# Fitting a nanobody to a FeoA-like protein

The surface this nanobody covers is made mostly of loops, including the target's N-terminal stretch, together with parts of its strands and a helix. The target is a ferrous iron transporter FeoA-like domain-containing protein from Fusobacteriaceae.

Target sequence: MTPLVFAEQNKEFVIKEIKGRDKDKNRLTEKGFCIGNKICLLRDDQSNYIVKINDTKYVLNFGLANKIIIDNE

Starting nanobody: QWQLVESGGGLVQAGGSLRLSCTASGFTYRIHKAGWYRQTAGNEREWVAFILSNGKTDYADSVKGRFTISRDNAKNTVYLQMNSLKPEDTAVYYCAAKLEGDYYPKHWGQGTPVTVSS

Computed backbone of the complex, before any changes:
Amino acid sequence: MTPLVFAEQNKEFVIKEIKGRDKDKNRLTEKGFCIGNKICLLRDDQSNYIVKINDTKYVLNFGLANKIIIDNE
Amino acid sequence: QWQLVESGGGLVQAGGSLRLSCTASGFTYRIHKAGWYRQTAGNEREWVAFILSNGKTDYADSVKGRFTISRDNAKNTVYLQMNSLKPEDTAVYYCAAKLEGDYYPKHWGQGTPVTVSS
């Protein structure tokens, strides 16, 4: 498992864990960031993380992006 | 051509310390962001720590408070200071990095073995 913020760009991974407080987990789950869903990191300027889930693009700040743990491969 | 070279592994008694190093060599490109992973026989590699180019760090819960990741940009080197080592920390430790100007591939070292005996 690896943090999304350290993942390769333009590669599809599976979400394995969402870290943090229930409030942060709820914000992510409401947008479709659920364990088992596929996620792709499209851009990473270390402050903003553009990700894709189910053909929808989201912009996450570092704090939210750092709570997403994906498979390593 | 270039490579990531890990060093500093070895045998240490529980409670001891080791400092792992990971140097990007063979090119002038700088390490943009880096991290450490570890792997025990028969298991998947697990993430240990990362350090970003802006200095932000994070750690796996199993090593928080015992391990510290740092970098020396002049030497193009990333370090993992491992304190209060436990037998459970026994693994092959791998450096992973993205280099400046090379945003897509994550590059891996060959690994450095660490054994912590009781």

Every verdict on binding here comes from evaluating a predicted structure, so structures and outcomes alike are computed rather than measured. Residues are numbered sequentially along each chain, not by an antibody scheme. Each mutant is made from the running best, initially the starting nanobody.

## Mutant 1

Q: Is binding impaired by D to N at position 58 with Y to H at position 103?

A: Yes, it is predicted to be impaired. In CDR2, D58 makes a salt bridge with target K19 and a hydrogen bond to target N66; neutral N58 holds neither. In CDR3, H103 loses the tyrosine's faint touch on target Q9, and the pose shifts. The missing charge is a plausible cause, though the mutations are not separated.

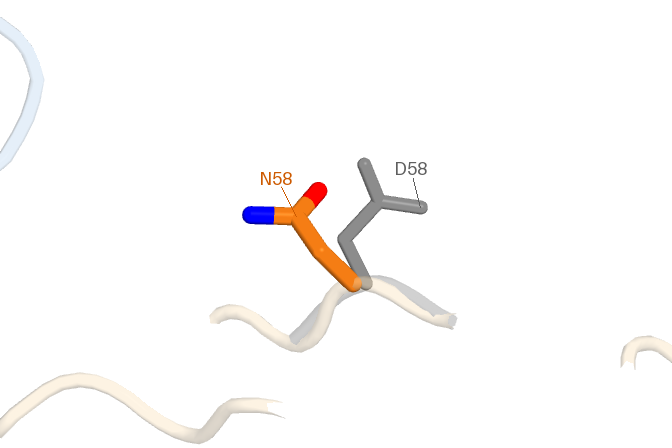
D to N at position 58, with the old binder laid onto the new pose: old side chain gray, new orange, and no target residue (otherwise blue) near enough to draw. These views use one predicted model apiece and draw its polar contacts as dashes; the text goes by what most predictions agree on, which may be fewer bonds.

## Mutant 2

Q: Can I order G to V at position 35 with L to S at position 52 without worrying about losing binding?

A: No, predicted binding drops. Binder G35 grazes target F6, and binder L52 rests against target F62. Valine may crowd the first ring while serine withdraws nonpolar surface from the second, but the mutant cannot be placed reliably enough to tell.

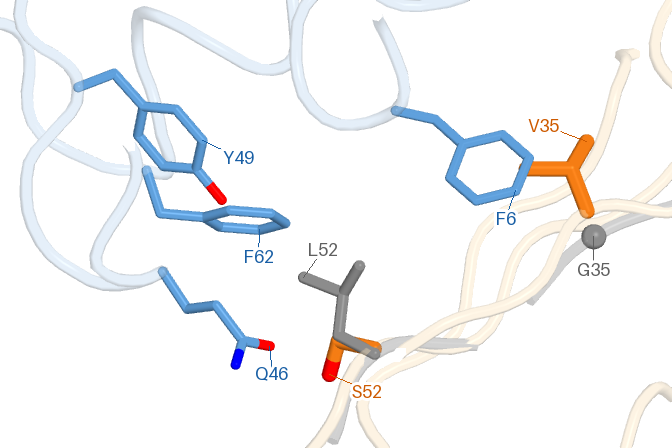
L to S at position 52 and G to V at position 35, laid onto the earlier pose, with target F6, Q46, Y49 and F62.

## Mutant 3

Q: Is binding gained or reduced with K to Q at position 56 and E to A at position 100?

A: Neither; modelled binding is about unchanged. Binder K56 lies against target F62, which Q56 only brushes, so this packing seems dispensable. Position 100 has no lasting contact in either form.

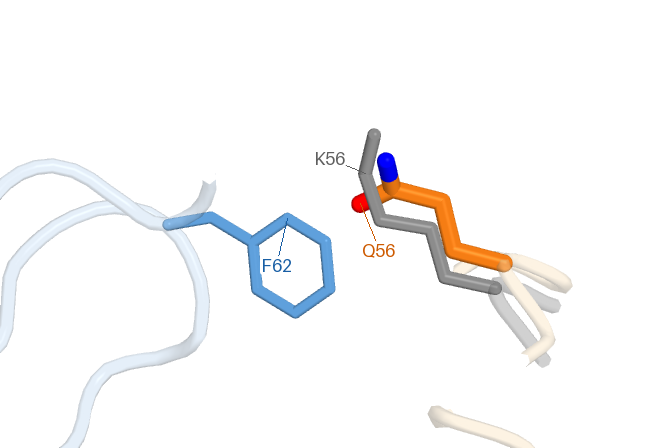
K to Q at position 56, with target F62.

## Mutant 4

Q: Do Y to T at position 104 and P to K at position 105 make a stronger binder than the running best?

A: Yes, it is predicted to be stronger, and both mutations carry forward. Where binder Y104 has no stable contact, T104 packs against target Q9 and forms a backbone-to-backbone hydrogen bond with it. Position 105 skims target E8 either way. Removing the rigid proline may let CDR3 align with the target loop, though either mutation could be responsible.

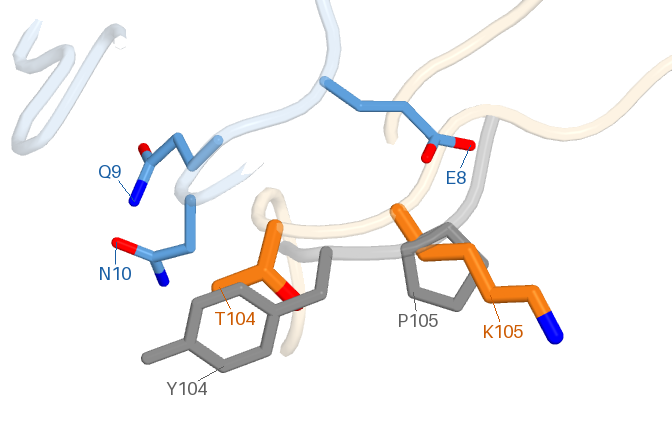
Y to T at position 104 and P to K at position 105, with target E8, Q9 and N10.

## Mutant 5

Q: True or false: with A to V at position 34 and F to L at position 50, binding about equals that of the running best?

A: False; computed binding is worse. Binder F50 spans target P3, V5 and F62, whereas L50 reaches only P3. Position 34 stays at the fringe of target F6. The likelier explanation is that leucine is too small to cover this nonpolar patch.

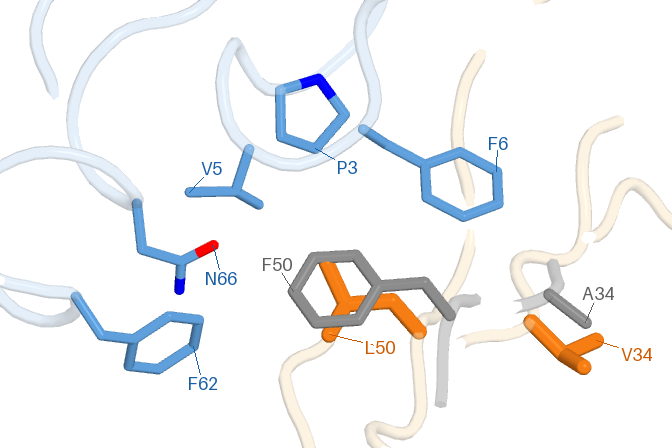
F to L at position 50 and A to V at position 34, with target P3, V5, F6 and F62.

## Mutant 6

Q: What happens to binding with K to R at position 33 and N to S at position 54?

A: It is expected to stay put. Binder R33 loses the lysine's hydrogen bonds to target Y49 and the V5 backbone, but keeps the D44 salt bridge and F6 packing and adds packing against Q46. A long, positive side chain seems sufficient. Position 54 remains marginal to target Q46.

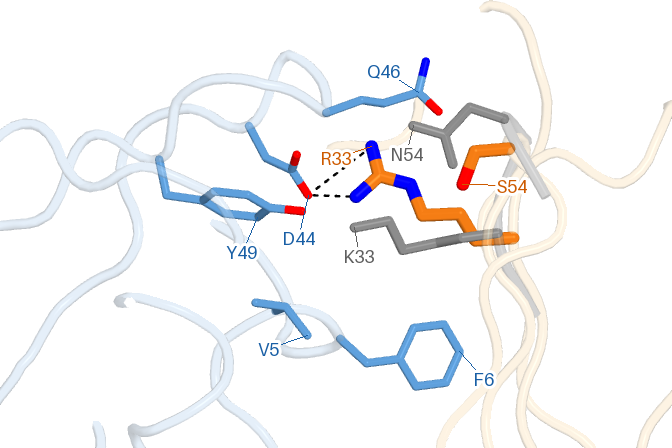
K to R at position 33 and N to S at position 54, with target V5, F6, D44, Q46 and Y49.

## Mutant 7

Q: Is binding impaired by S to L at position 53?

A: No, it is preserved in the prediction. Binder S53 hydrogen-bonds to target Q46, while leucine, lacking a hydroxyl, only grazes it. That bond apparently contributes little, and the running best stands.

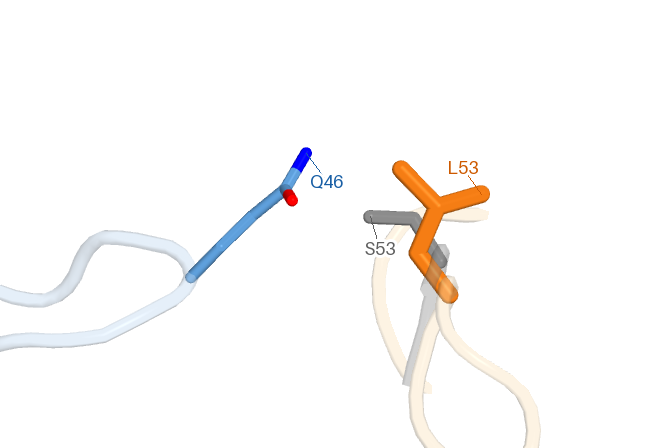
S to L at position 53, with target Q46.

## Mutant 8

Q: Can I order S to Y at position 53 with A to M at position 97 without losing binding?

A: Yes, binding is predicted to hold steady. Binder Y53 trades the hydrogen bond to target Q46 for packing, suggesting room for bulk here. Binder M97 loses the alanine's faint contact with target F6, while binder K98 settles against that ring.

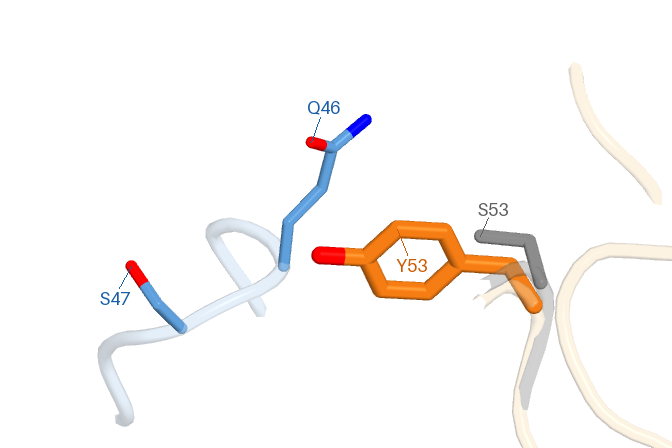
S to Y at position 53, with target Q46 and S47.

## Mutant 9

Q: Is binding gained or reduced with K to L at position 56 and K to P at position 105?

A: Reduced, as modelled. Binder L56 still lies against target F62. The restored proline packs against target E8, but binder T104 loses both its backbone bond and its packing with target Q9. This suggests that proline holds CDR3 in a less suitable shape, although an effect of L56 is not excluded.

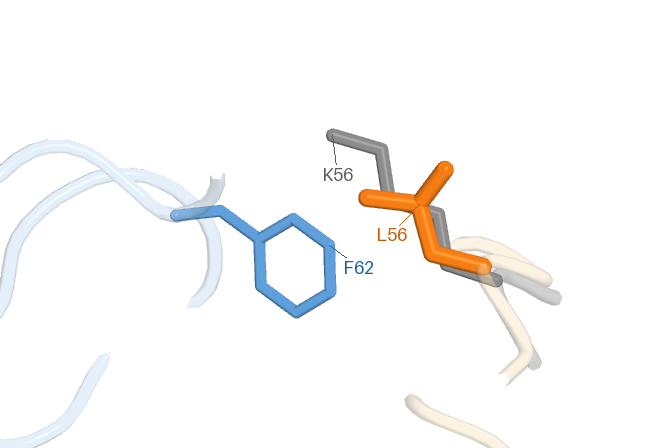
K to L at position 56, with target F62.

## Mutant 10

Q: Do D to Y at position 58 and A to D at position 97 make a stronger binder than the running best?

A: No, the prediction is weaker binding. Binder Y58 gives up the links to target K19 and N66 and leans on target F62, which binder K56 leaves. Binder D61 picks up the K19 salt bridge, apparently without making up the loss. Binder D97 loses a light touch on target F6 and may share the blame.

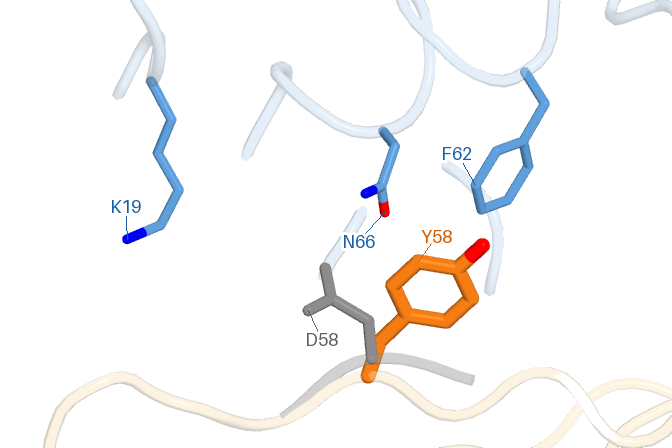
D to Y at position 58, with target K19, F62 and N66.

## Mutant 11

Q: True or false: with Y to F at position 103 and K to R at position 106, binding about equals that of the running best?

A: True, computed binding is about equal. Binder R106 still packs against target F6 and E8. It loses the lysine's hydrogen bonds there and the salt bridge to target E73, but new bonds to target N72 and the E73 backbone may compensate. Position 103 still only brushes target Q9 and D44.

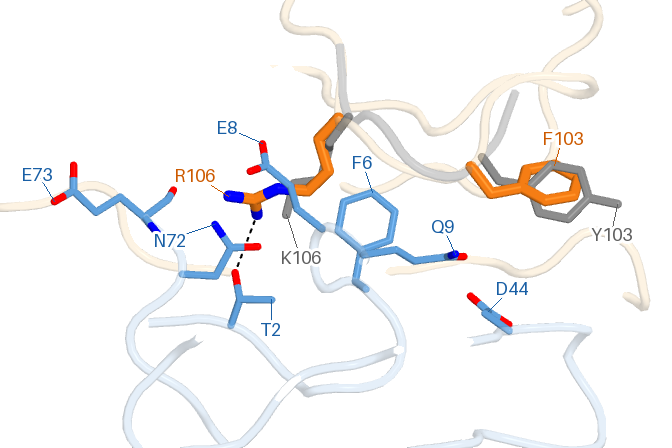
K to R at position 106 and Y to F at position 103, with target F6, E8, Q9, N72 and E73.

## Mutant 12

Q: What happens to binding with Y to R at position 103 and T to K at position 104?

A: It is expected to stay level. Binder R103 nears target D44 and D45 without forming a salt bridge. Binder K104 retains the packing and backbone bond with target Q9, as suits an interaction made largely through the main chain.

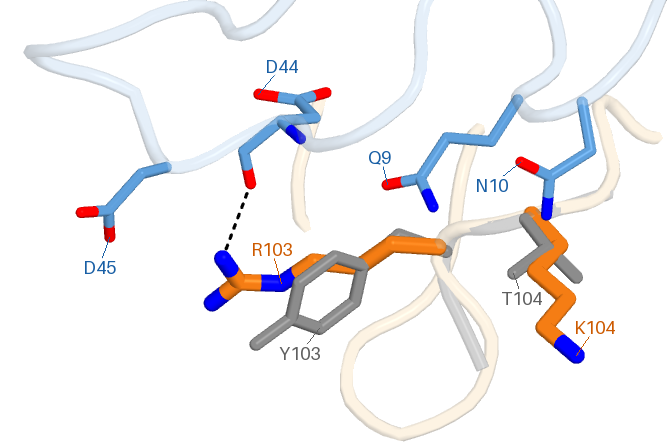
T to K at position 104 and Y to R at position 103, with target Q9, N10, D44 and D45.

## Mutant 13

Q: Is binding impaired by K to N at position 106?

A: Yes, predicted binding is impaired. Binder N106 keeps the hydrogen bonds to target F6 and E8, but loses the packing against E8 and the salt bridge with E73. Since arginine is tolerated here, length, positive charge or both probably matter beside these acidic residues.

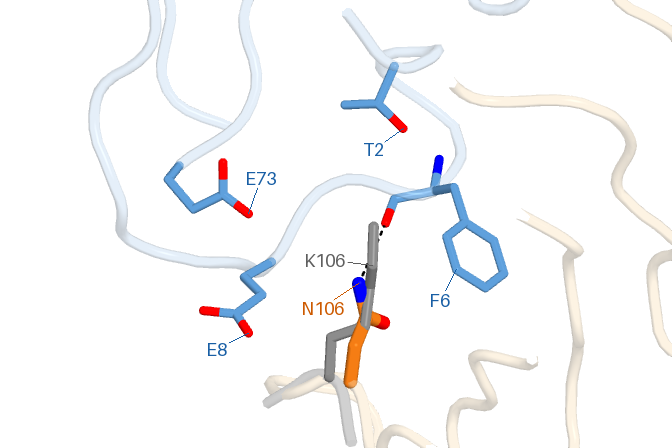
K to N at position 106, with target T2, F6, E8 and E73.

## Mutant 14

Q: Can I order K to Y at position 98 without worrying about losing binding?

A: Yes, binding is predicted to improve, and this becomes the running best. Binder K98 bonds to the backbone of target A7 and pairs with target D44. Y98 instead hydrogen-bonds to the target backbone at F6, A7 and E8 and packs against F6 and E8. A ring tipped with a hydroxyl seems to suit this loop well enough to outweigh the lost salt bridge and binder K33's lost hydrogen bonds.

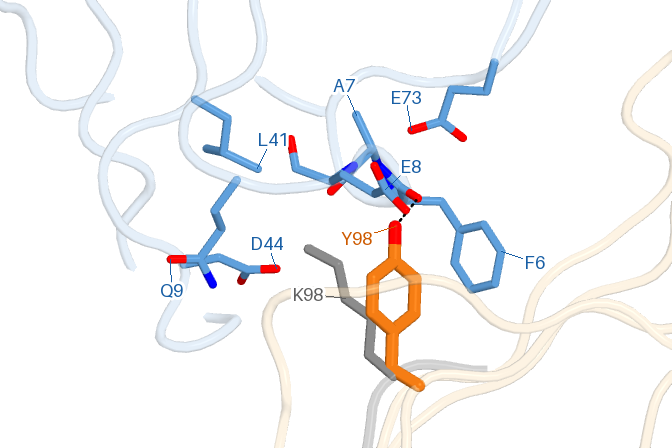
K to Y at position 98, with target F6, A7, E8 and D44.

## Mutant 15

Q: Is binding gained or reduced with A to Y at position 34 and G to L at position 35?

A: Greatly reduced, in the prediction. Binder A34 and G35 both lightly touch target F6, and the mutant has no trustworthy pose from which to read contacts. The added bulk may leave F6 no room or disturb the nanobody's own packing.

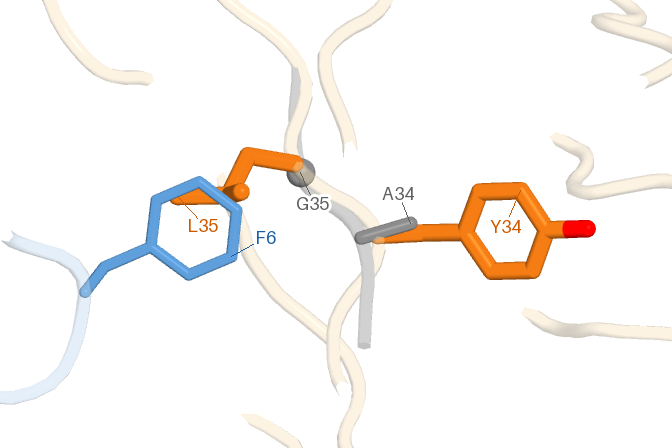
G to L at position 35 and A to Y at position 34, laid onto the earlier pose, with target F6.

## Mutant 16

Q: Do H to D at position 32 and Y to L at position 103 make a stronger binder than the running best?

A: Yes, modelled binding is stronger, and both are kept. Binder Y103 merely skims target Q9, whereas L103 pairs backbones with it and packs against Q9 and D44. The smaller side chain may let CDR3 sit closer. Binder D32 loses a faint contact with target Q46, and its contribution is unresolved.

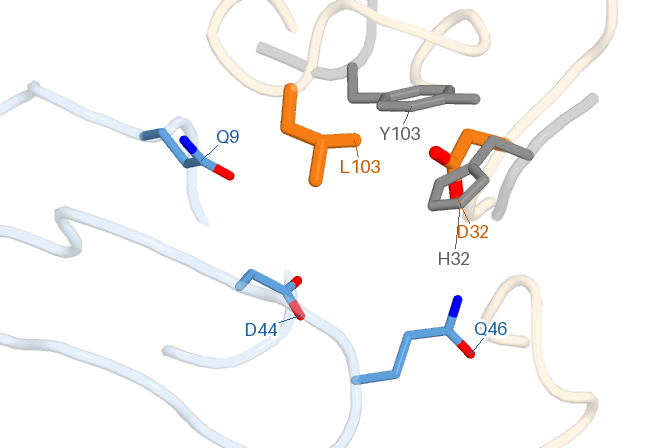
Y to L at position 103 and H to D at position 32, with target Q9, D44 and Q46.

## Mutant 17

Q: True or false: with S to L at position 53 and T to Y at position 57, binding about equals that of the running best?

A: False; predicted binding is better, and both carry forward. Binder L53 replaces the serine's bond to target Q46 with one from its backbone, and binder D32 and L52 now engage Q46 too. Position 57 makes no lasting contact before or after. Since L53 alone is neutral in mutant 7, the gain may depend on an indirect effect of Y57 or on the intervening mutations; the contacts cannot say which.

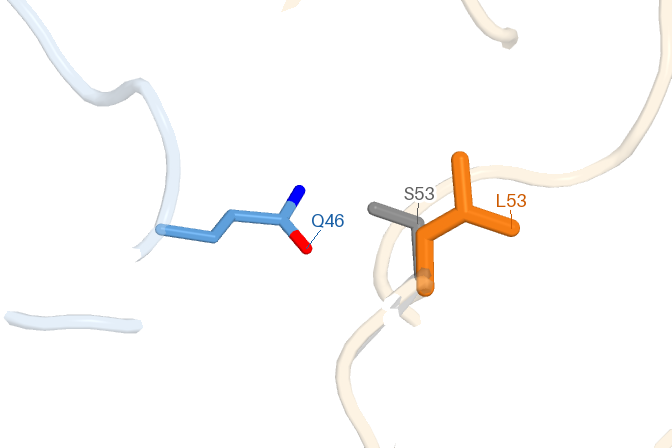
S to L at position 53, with target Q46.

## The overall best

Mutant 17 is the overall best, with a confidently modelled interface and far better predicted binding than the start. Its new residues are D32, L53, Y57, Y98, L103, T104 and K105.

Final nanobody: QWQLVESGGGLVQAGGSLRLSCTASGFTYRIDKAGWYRQTAGNEREWVAFILLNGKYDYADSVKGRFTISRDNAKNTVYLQMNSLKPEDTAVYYCAAYLEGDLTKKHWGQGTPVTVSS

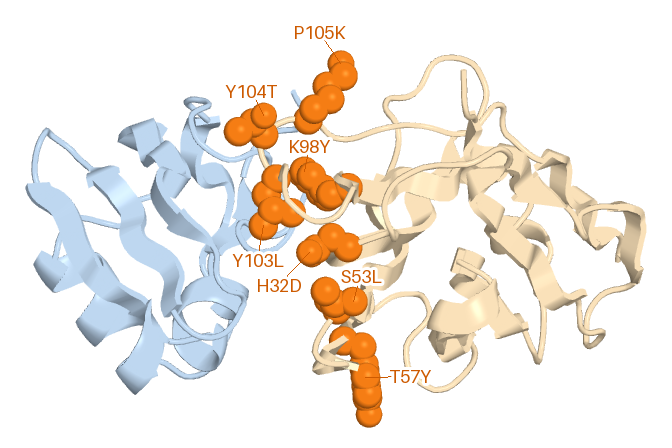
The final complex, target pale blue and binder pale orange, with side chains that differ from the start as orange spheres.

## What this target wants

The predictions favor surrounding target F6 and its loop with binder K33, Y37, F50, Y98 and K106. They prefer an aromatic ring at 50, tyrosine at 98, and long, positive side chains at 33 and 106. They also favor aspartate at 58, facing target K19 and N66, and a CDR3 that pairs backbones with target Q9, as it does with leucine at 103. Binder positions 53 and 104 accept some variety.

The predictions argue against shortening 106 to asparagine. Paired mutations also warn, less conclusively, against enlarging binder G35, shrinking F50 or L52, removing the charge at 58, and placing proline at 105.